Biochemist: The target is a bacterial enzyme of the adenylate kinase family.

Target sequence: MRKIIVFGNSGSGKSTLAKELRDEGLAHLDLDILAWLPSDPPKRQPIEQAHEQIQTFISKSNEWVVEGCYADLLELVKPFANEAIFMNLSTQLCQENARNRPWEPHKYESKEAQDDNLPMLLDWIAGYMERDDSLSYSAHSNLFQDFLGKKTEITSNKERHNKPLKSDAEKRAF

Starting minibinder: QLTLKEIYKELKKLYKELKKDYKERKRKAKDSDESKEAVEELAEYMYYKVEHPKEYLKLKAKKQ

Here is the predicted structure of the unmutated complex.
Amino acid sequence: MRKIIVFGNSGSGKSTLAKELRDEGLAHLDLDILAWLPSDPPKRQPIEQAHEQIQTFISKSNEWVVEGCYADLLELVKPFANEAIFMNLSTQLCQENARNRPWEPHKYESKEAQDDNLPMLLDWIAGYMERDDSLSYSAHSNLFQDFLGKKTEITSNKERHNKPLKSDAEKRAF
Amino acid sequence: QLTLKEIYKELKKLYKELKKDYKERKRKAKDSDESKEAVEELAEYMYYKVEHPKEYLKLKAKKQ
Repeated sequence: MRKIIVFGNSGSGKSTLAKELRDEGLAHLDLDILAWLPSDPPKRQPIEQAHEQIQTFISKSNEWVVEGCYADLLELVKPFANEAIFMNLSTQLCQENARNRPWEPHKYESKEAQDDNLPMLLDWIAGYMERDDSLSYSAHSNLFQDFLGKKTEITSNKERHNKPLKSDAEKRAF
Repeated sequence: QLTLKEIYKELKKLYKELKKDYKERKRKAKDSDESKEAVEELAEYMYYKVEHPKEYLKLKAKKQ
């Protein structure tokens, strides 16, 4: 039974990996859906409410992938996970990936809007290693180091194509 | 009524202002719990503007 958390910088491919795992039969939770209340100004959902929604999601499937950049939410998922995948691509590779993305209609009204937003996204990606908030490399590295189950660190786009791995227990159990 | 291009220009201006405020708060009050919360909130606002601009704009257009 695979119960996976996937995390990393914007542009690291975590969403792509999560969708590939979904296509293999795992239920998929994108933490961006849980993180925010529908308000102006934007406001994080209280952690207790997010926790309840995480528990509801986990109770509905034996195999799942939870992906996101929010270390505080990932910590709530971590006790239920048996595999962690850290998409630890360099900020340069993440920026290259962001430049090469096709239009994302769920995020932008048009390709032109996406292009207009790109300088901000590239700047945000570049800060990952320097910040120490819950969305930063520091937070993700700590989460990964403390994880007790199977760990996979992906540092290139080539390595991403070689995942996901079955656990050693699953390979041997029969 | 603003065009999409003008709207994203305003988002870029807001992002730059948030980043400036983030750097200033981080510099001034590095070791207090209150400063850590403010810095966290600003980073989360920057993330939201950058990764969810369509949703952000939809919620701002919601008036009344």

Structural biologist: All structures and outcomes here are computed predictions, untested by experiment.

Biochemist: Round one makes E40Q, V50A and E51N in the binder's second helix and K54L in its third. Those residues meet target S134, L121, K107 and P105, respectively. Gain or loss for binding?

Structural biologist: A large predicted loss, so the starting design remains the baseline. A50 no longer reaches target L121, N51 gives up a salt bridge to K107, and L54 drops hydrogen bonds to the P105 and K107 backbone. Any of these could contribute.

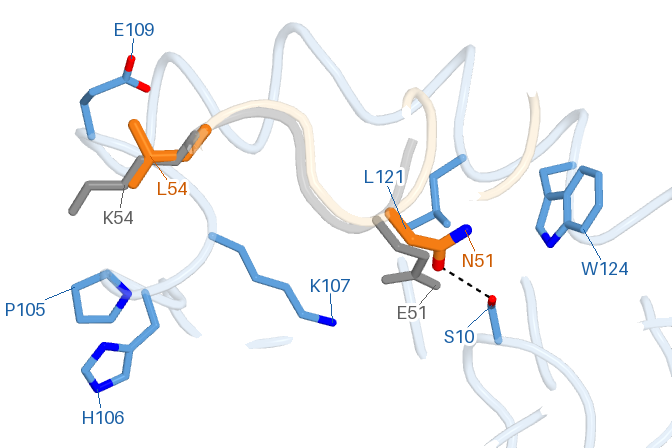
K54L and E51N near target S10, P105 and K107, with old side chains gray, new ones orange and target residues blue. Only one of the repeated predictions is pictured each time, with dashes for its possible hydrogen bonds; the text follows the consensus of the predictions, so the two can differ.

Biochemist: Next, E40Q and E51N with first-helix L4V and second-helix Y45Q. L4 rests on target E109, while Y45 skims W36 and P42. Is binding better?

Structural biologist: Better, yes, in the prediction, and all four enter the baseline. V4 moves to target E112 and A113, and Q45 hydrogen-bonds to the P42 backbone. Q40 keeps its S134 bonds without a negative charge beside D133, which plausibly helps. Since E40Q and E51N appear here too, suspicion for round one shifts toward V50A or K54L.

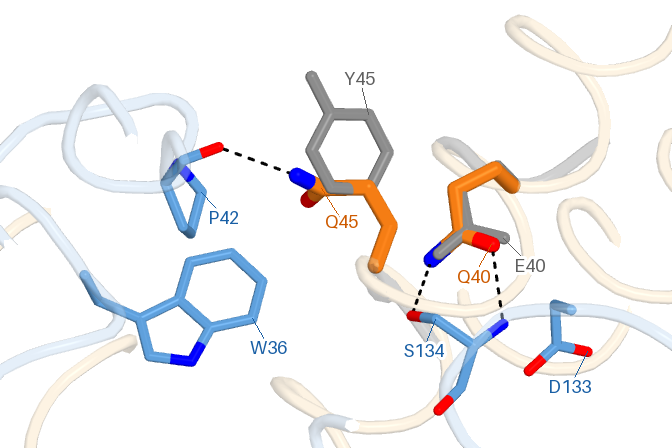
E40Q and Y45Q beside target W36, P42, D133 and S134.

Biochemist: Do K19N, Y22E, E44I and K63Y weaken the interaction? K19 and E44 form salt bridges with target D123 and R44, Y22 lies against R131, and K63 against D40.

Structural biologist: Yes, the predicted interaction is much weaker. No reliable pose emerges, so I can't describe new contacts. Removing two salt bridges at once may be costly.

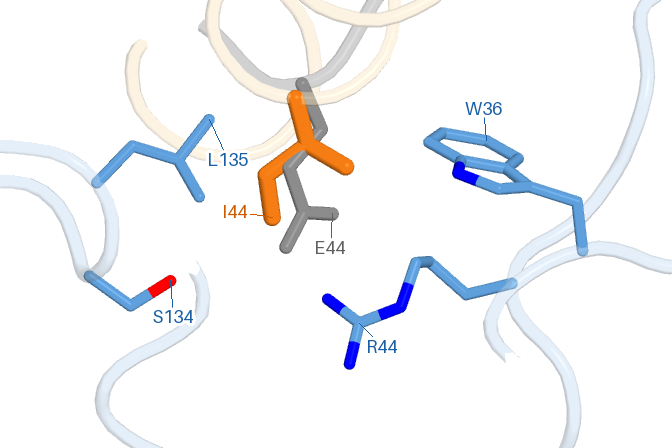
E44I with target W36, R44, S134 and L135.

Biochemist: What about K5R, Y48W, H52Y and P53Y? K5 pairs with target D116, Y48 sits on W36 and P42, H52 on D32, and P53 on Y108.

Structural biologist: A large computed loss, again with no trustworthy pose. Three larger rings near the turn between the second and third helices may be hard to accommodate.

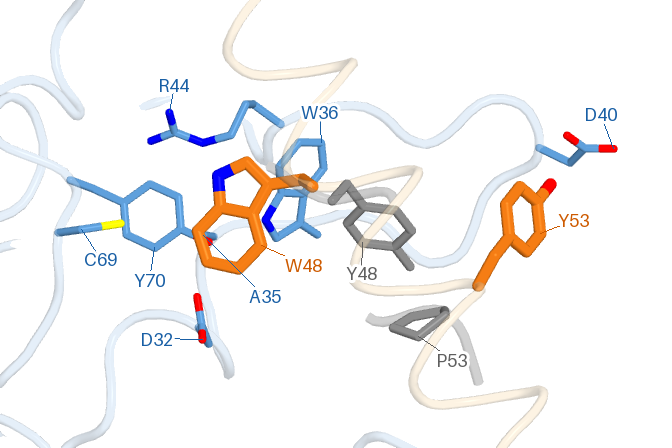
Y48W and P53Y near target D32, W36 and D40, with the variant overlaid on the earlier design's pose.

Biochemist: K26T changes a first-helix lysine paired with target D132, and L59I a third-helix leucine against P38 and S39. Does binding improve?

Structural biologist: No, it's predicted to be unchanged, and we keep the baseline. T26 has no stable partner, while I59 retains its contacts and adds target D40. That salt bridge seems dispensable here.

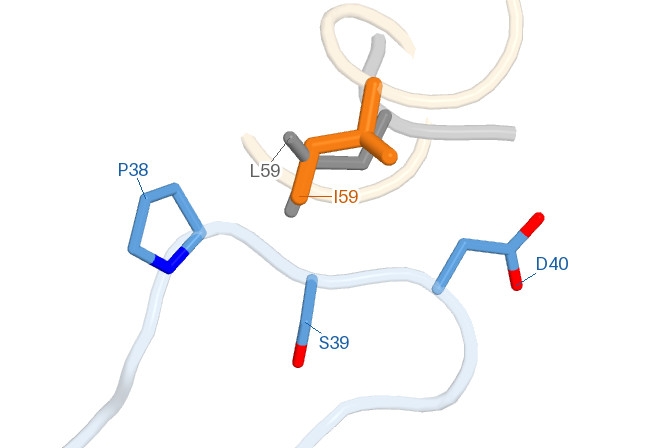
L59I alongside target P38, S39 and D40.

Biochemist: Now Q40D, Q45M, Y47T and K49Q, all in the second helix. Q40 and Q45 bond to target S134 and P42, and K49 grazes N117. Y47 bonds to D32 amid C69, Y70, W124 and L135. Is the interaction weakened?

Structural biologist: Yes, severely, in the model. T47 keeps target W124 and L135 but loses D32, C69 and Y70, probably leaving that pocket underfilled. D40 brings negative charge near target D132 and D133, and M45 loses the backbone bond, so blame may be shared.

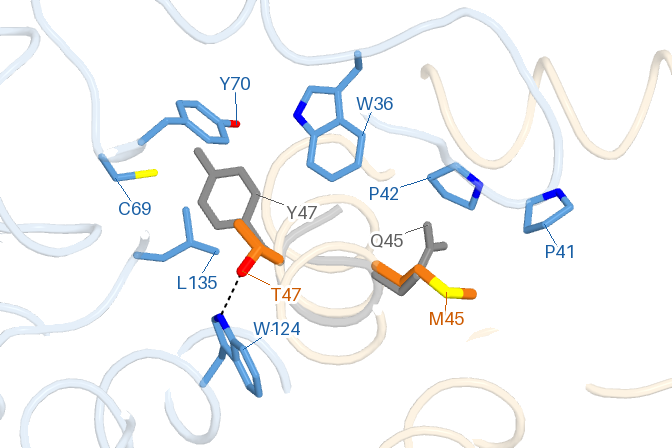
Y47T and Q45M among target P42, C69, Y70, W124 and L135.

Biochemist: Would Y15F with L59F be a gain or a loss? Y15, in the first helix, hydrogen-bonds to target D123 and the W124 backbone. L59 touches P38 and S39.

Structural biologist: A predicted loss. Both rings find packing partners, but F15 lacks the hydroxyl and loses both hydrogen bonds. That is my leading explanation, though L59F could contribute.

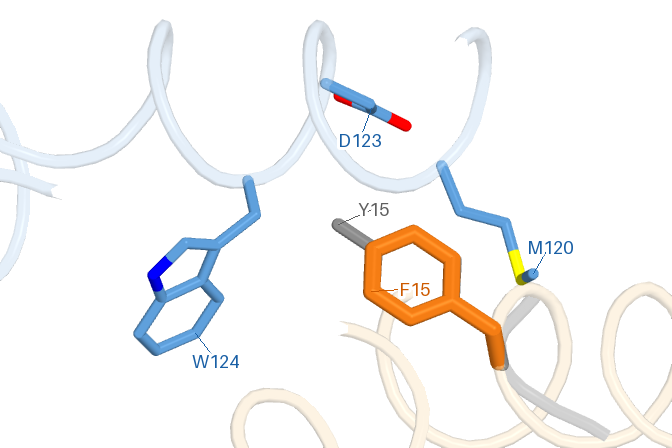
Y15F against target M120, D123 and W124.

Biochemist: Take K5Y, Y15P, Y22F and E44D, at positions facing target D116, D123, R131 and R44, respectively. Is binding better?

Structural biologist: No, it's expected to be far worse. P15 and F22 lose steady contact, and Y5 only brushes target M120. D44 gains a bond to Y70 but loses the R44 salt bridge. Proline may also distort the first helix.

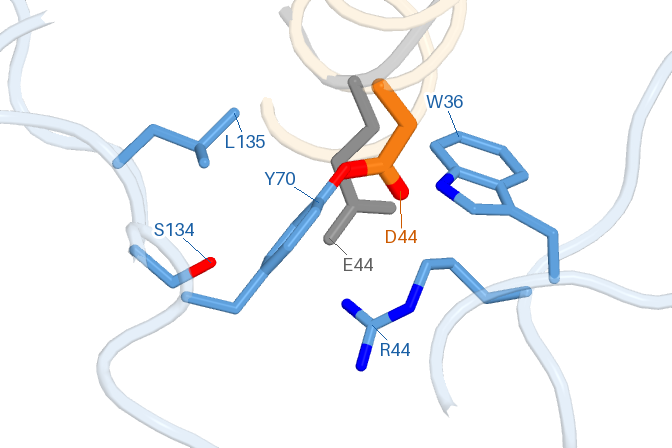
E44D near target W36, R44 and Y70.

Biochemist: Y22 leans on target R131, and N51 lightly touches S10 and K107. Do Y22H and N51D weaken things?

Structural biologist: Yes, the modelled interaction weakens. H22 keeps its contact. D51 forms a salt bridge with target K107 but sits near the like-charged D32, which loses its bond to binder Y47. Repulsion may outweigh the new pairing.

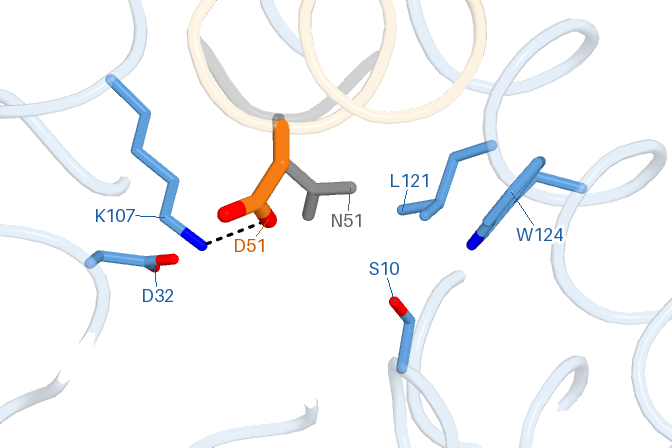
N51D with target S10, D32 and K107.

Biochemist: Next are Q1M, K13E, Q40K and P53S. Q1 and K13 have no regular partners, Q40 bonds to target S134, and P53 touches Y108. Gain or loss?

Structural biologist: Neither one, by prediction, so none is kept. K40 gives up target S134, while S53 bonds to N117. Either the S134 bonds are expendable or new contacts compensate.

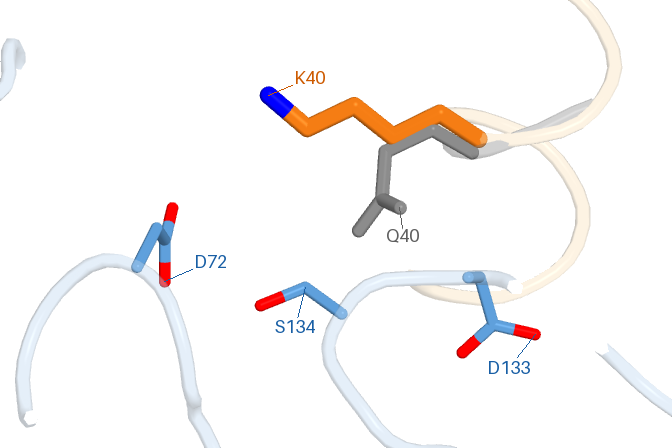
Q40K near target D72, D133 and S134.

Biochemist: Is binding better after E44Y, K49W, N51D and P53Y? E44 contacts target W36 and R44, K49 skims P42, N51 skims K107, and P53 meets Y108.

Structural biologist: It's computed to be much worse. The binder shifts, with Y44 now against target W36, Y70, W124 and L135, and D51 again near D32. The added bulk may force that move, which loses the binder's hydrogen bonding from Q40 to S134.

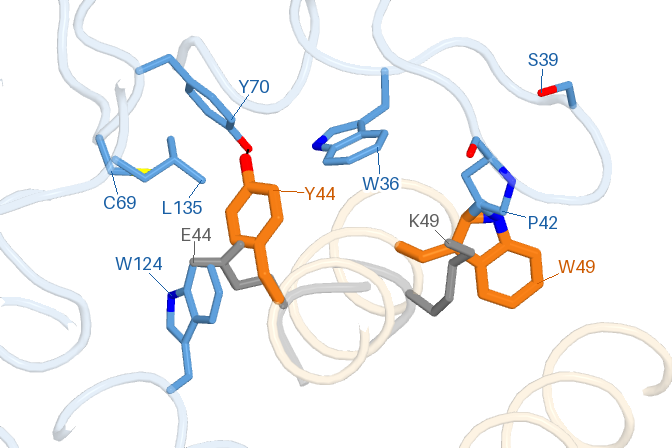
E44Y and K49W near target W36, P42 and W124, with the old binder overlaid on the new pose.

Biochemist: Consider A43H, Y48M, K54L and K63H. A43 touches target D133, Y48 covers W36 and P42, K54 holds the P105 to E109 loop, and K63 meets D40. Does the interaction suffer?

Structural biologist: Yes, greatly, in the prediction. H43 and H63 add contacts, but M48 loses target P42, and L54 retains only K107. Both designs with K54L fare badly, suggesting that lysine's reach and bond to P105 matter, though it never changes alone.

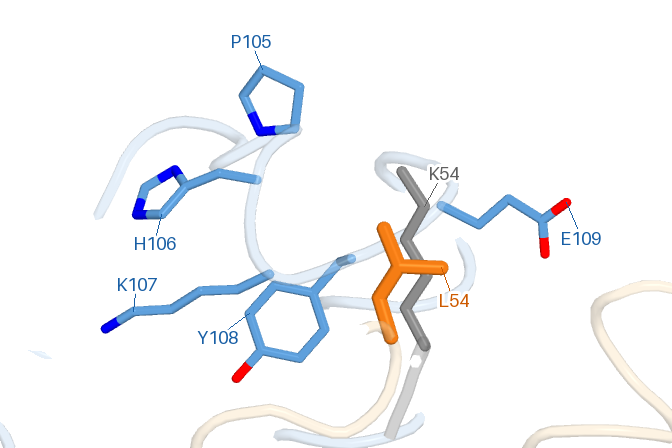
K54L beside target P105, K107, Y108 and E109.

Biochemist: In the second helix, A43 sits against target D133 and M46 against W124. Are A43K and M46I a gain or a loss?

Structural biologist: A predicted loss, although K43 forms salt bridges with target D132 and D133, and I46 keeps W124. Binder K5, Y15 and K19 all lose contacts, so the longer side chain may be nudging the first helix away.

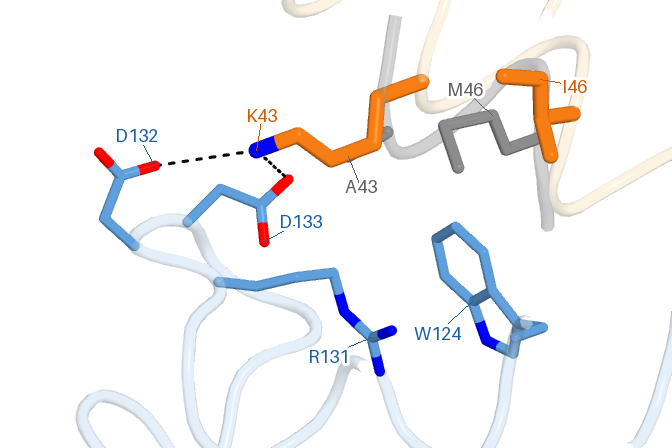
A43K and M46I by target W124, D132 and D133.

Biochemist: L11, in the first helix, rests on target M120, while third-helix A61 has no steady partner. Is binding better with L11M and A61R?

Structural biologist: Better, yes, as modelled, and both join the baseline. M11 only brushes the target and R61 makes no lasting contact, so neither explains it directly. Elsewhere, binder K12 replaces K5 in pairing with target D116, K49 reaches M120, and N51 bonds to D32.

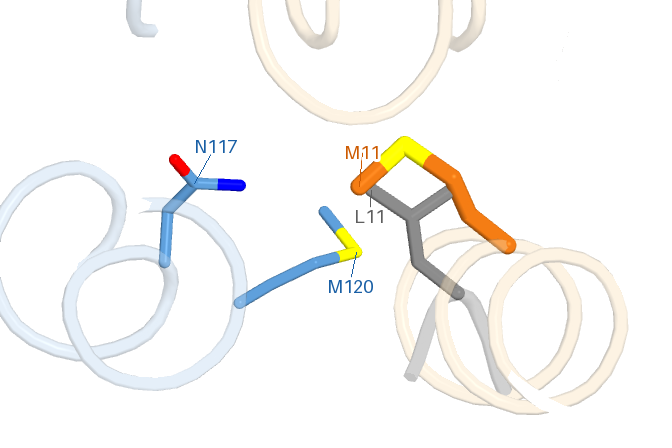
L11M next to target N117 and M120.

Biochemist: Do M11Y, A43V, Y48S and L59A weaken the interaction? M11 grazes target M120, A43 meets D133, Y48 covers W36 and P42, and L59 touches P38 and S39.

Structural biologist: Yes, it's predicted to weaken. V43 adds target W124 and R131, A59 loses P38, and S48 keeps its partners with much less surface. Crowding at 43 or thinner packing at 48 could be responsible.

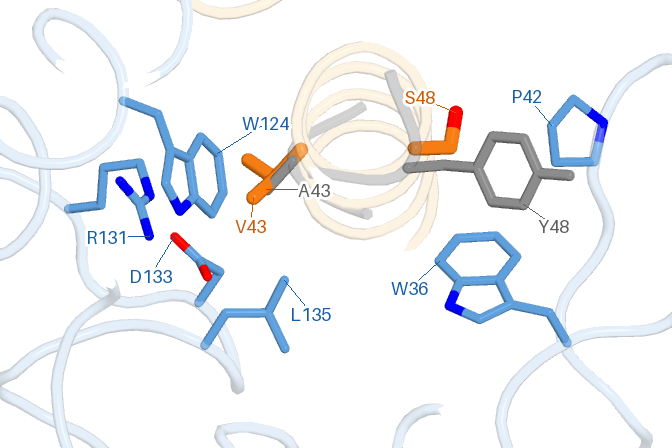
A43V and Y48S with target W36, P42, W124 and D133.

Biochemist: K9 has no steady partner, and Y48 lies on target W36 and P42. Would K9E with Y48F be a gain or a loss?

Structural biologist: Neither, in the model, so the baseline stands. F48 keeps both contacts, suggesting that the hydroxyl matters little. E9 approaches the like-charged target D116 without an evident penalty.

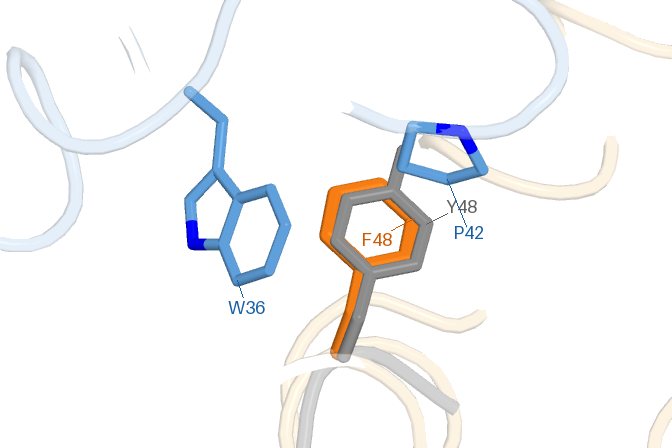
Y48F against target W36 and P42.

Biochemist: Now Q45R, K49L, V50A and K63N. Q45 bonds to target P42, K49 touches M120, V50 nestles against M120, L121 and W124, and K63 pairs with D40. Is binding better?

Structural biologist: Not better; the prediction is about level, and none is kept. R45 loses its bond, L49 makes only light contact, and N63 hydrogen-bonds to target D40. A50 loses L121 but seems tolerated, pointing further toward K54L in round one.

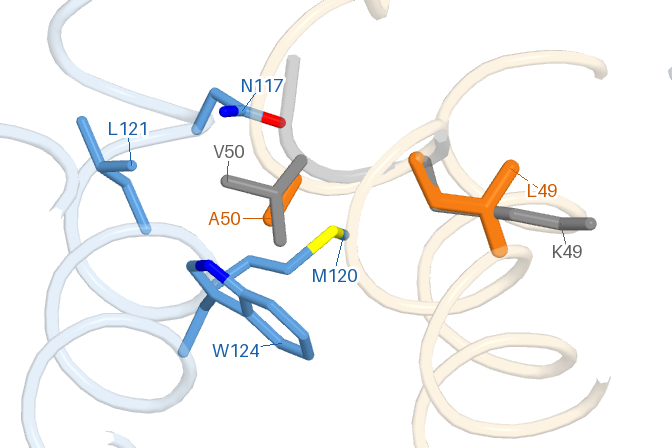
V50A and K49L near target N117, M120, L121 and W124.

Biochemist: Does Y48F with L59I weaken the interaction? Y48 contacts target W36 and P42, and L59 contacts P38 and S39.

Structural biologist: No, the predicted interaction is essentially unaffected. F48 packs as before, and I59 moves to target D40. Both positions seem to accept these conservative swaps.

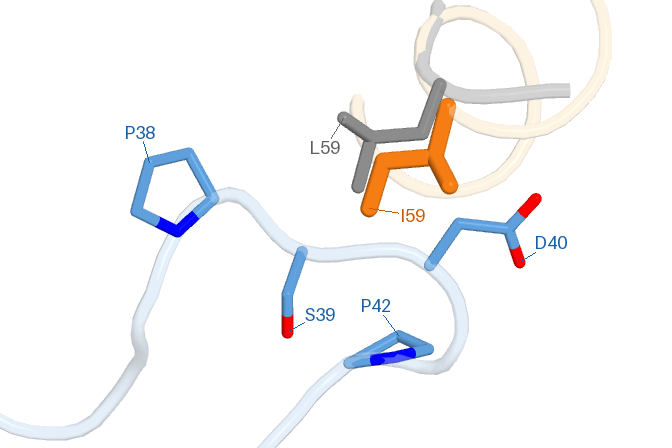
L59I near target P38, S39, D40 and P42.

Biochemist: Which design comes out best overall?

Structural biologist: The round fourteen baseline, carrying L4V, L11M, E40Q, Y45Q, E51N and A61R. It has a confidently modelled interface and is predicted to bind better than the start.

Its sequence: QLTVKEIYKEMKKLYKELKKDYKERKRKAKDSDESKEAVQELAEQMYYKVNHPKEYLKLKRKKQ

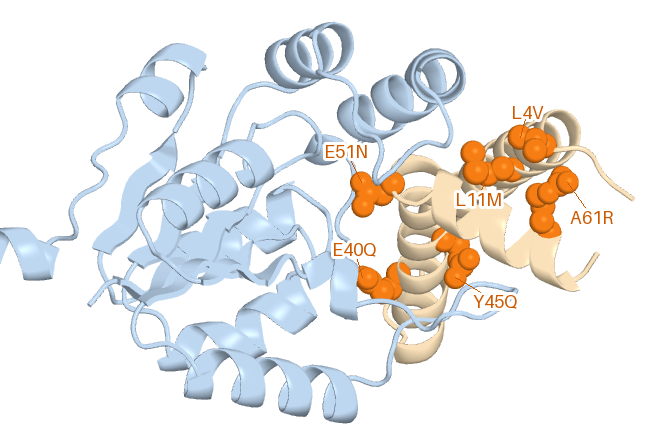
The whole final complex, with the target pale blue, the binder pale orange and side chains differing from the start as orange spheres.

Biochemist: What does this target want from a binder?

Structural biologist: With the caveat that mutations always come in groups, the predictions favor an aromatic framework. Binder Y47 fills the pocket of target C69, Y70, W124 and L135 while bonding to D32. Y15 offers its hydroxyl to target D123 and W124, and tyrosine or phenylalanine at 48 covers W36 and P42.

Around that, they favor keeping binder E44 and K19 paired with target R44 and D123, and K54 along the P105 loop. Neutral amides suit binder positions 40 and 51, which face acidic target residues, and alanine suits 43. Binder positions 26, 50 and 63 appear more forgiving.

They disfavor aspartate at binder positions 40 and 51, larger residues at 43, proline at 15, leucine at 54, and several bulky additions around 44 to 53. A new salt bridge offers no assurance of better predicted binding when established contacts are lost along the way.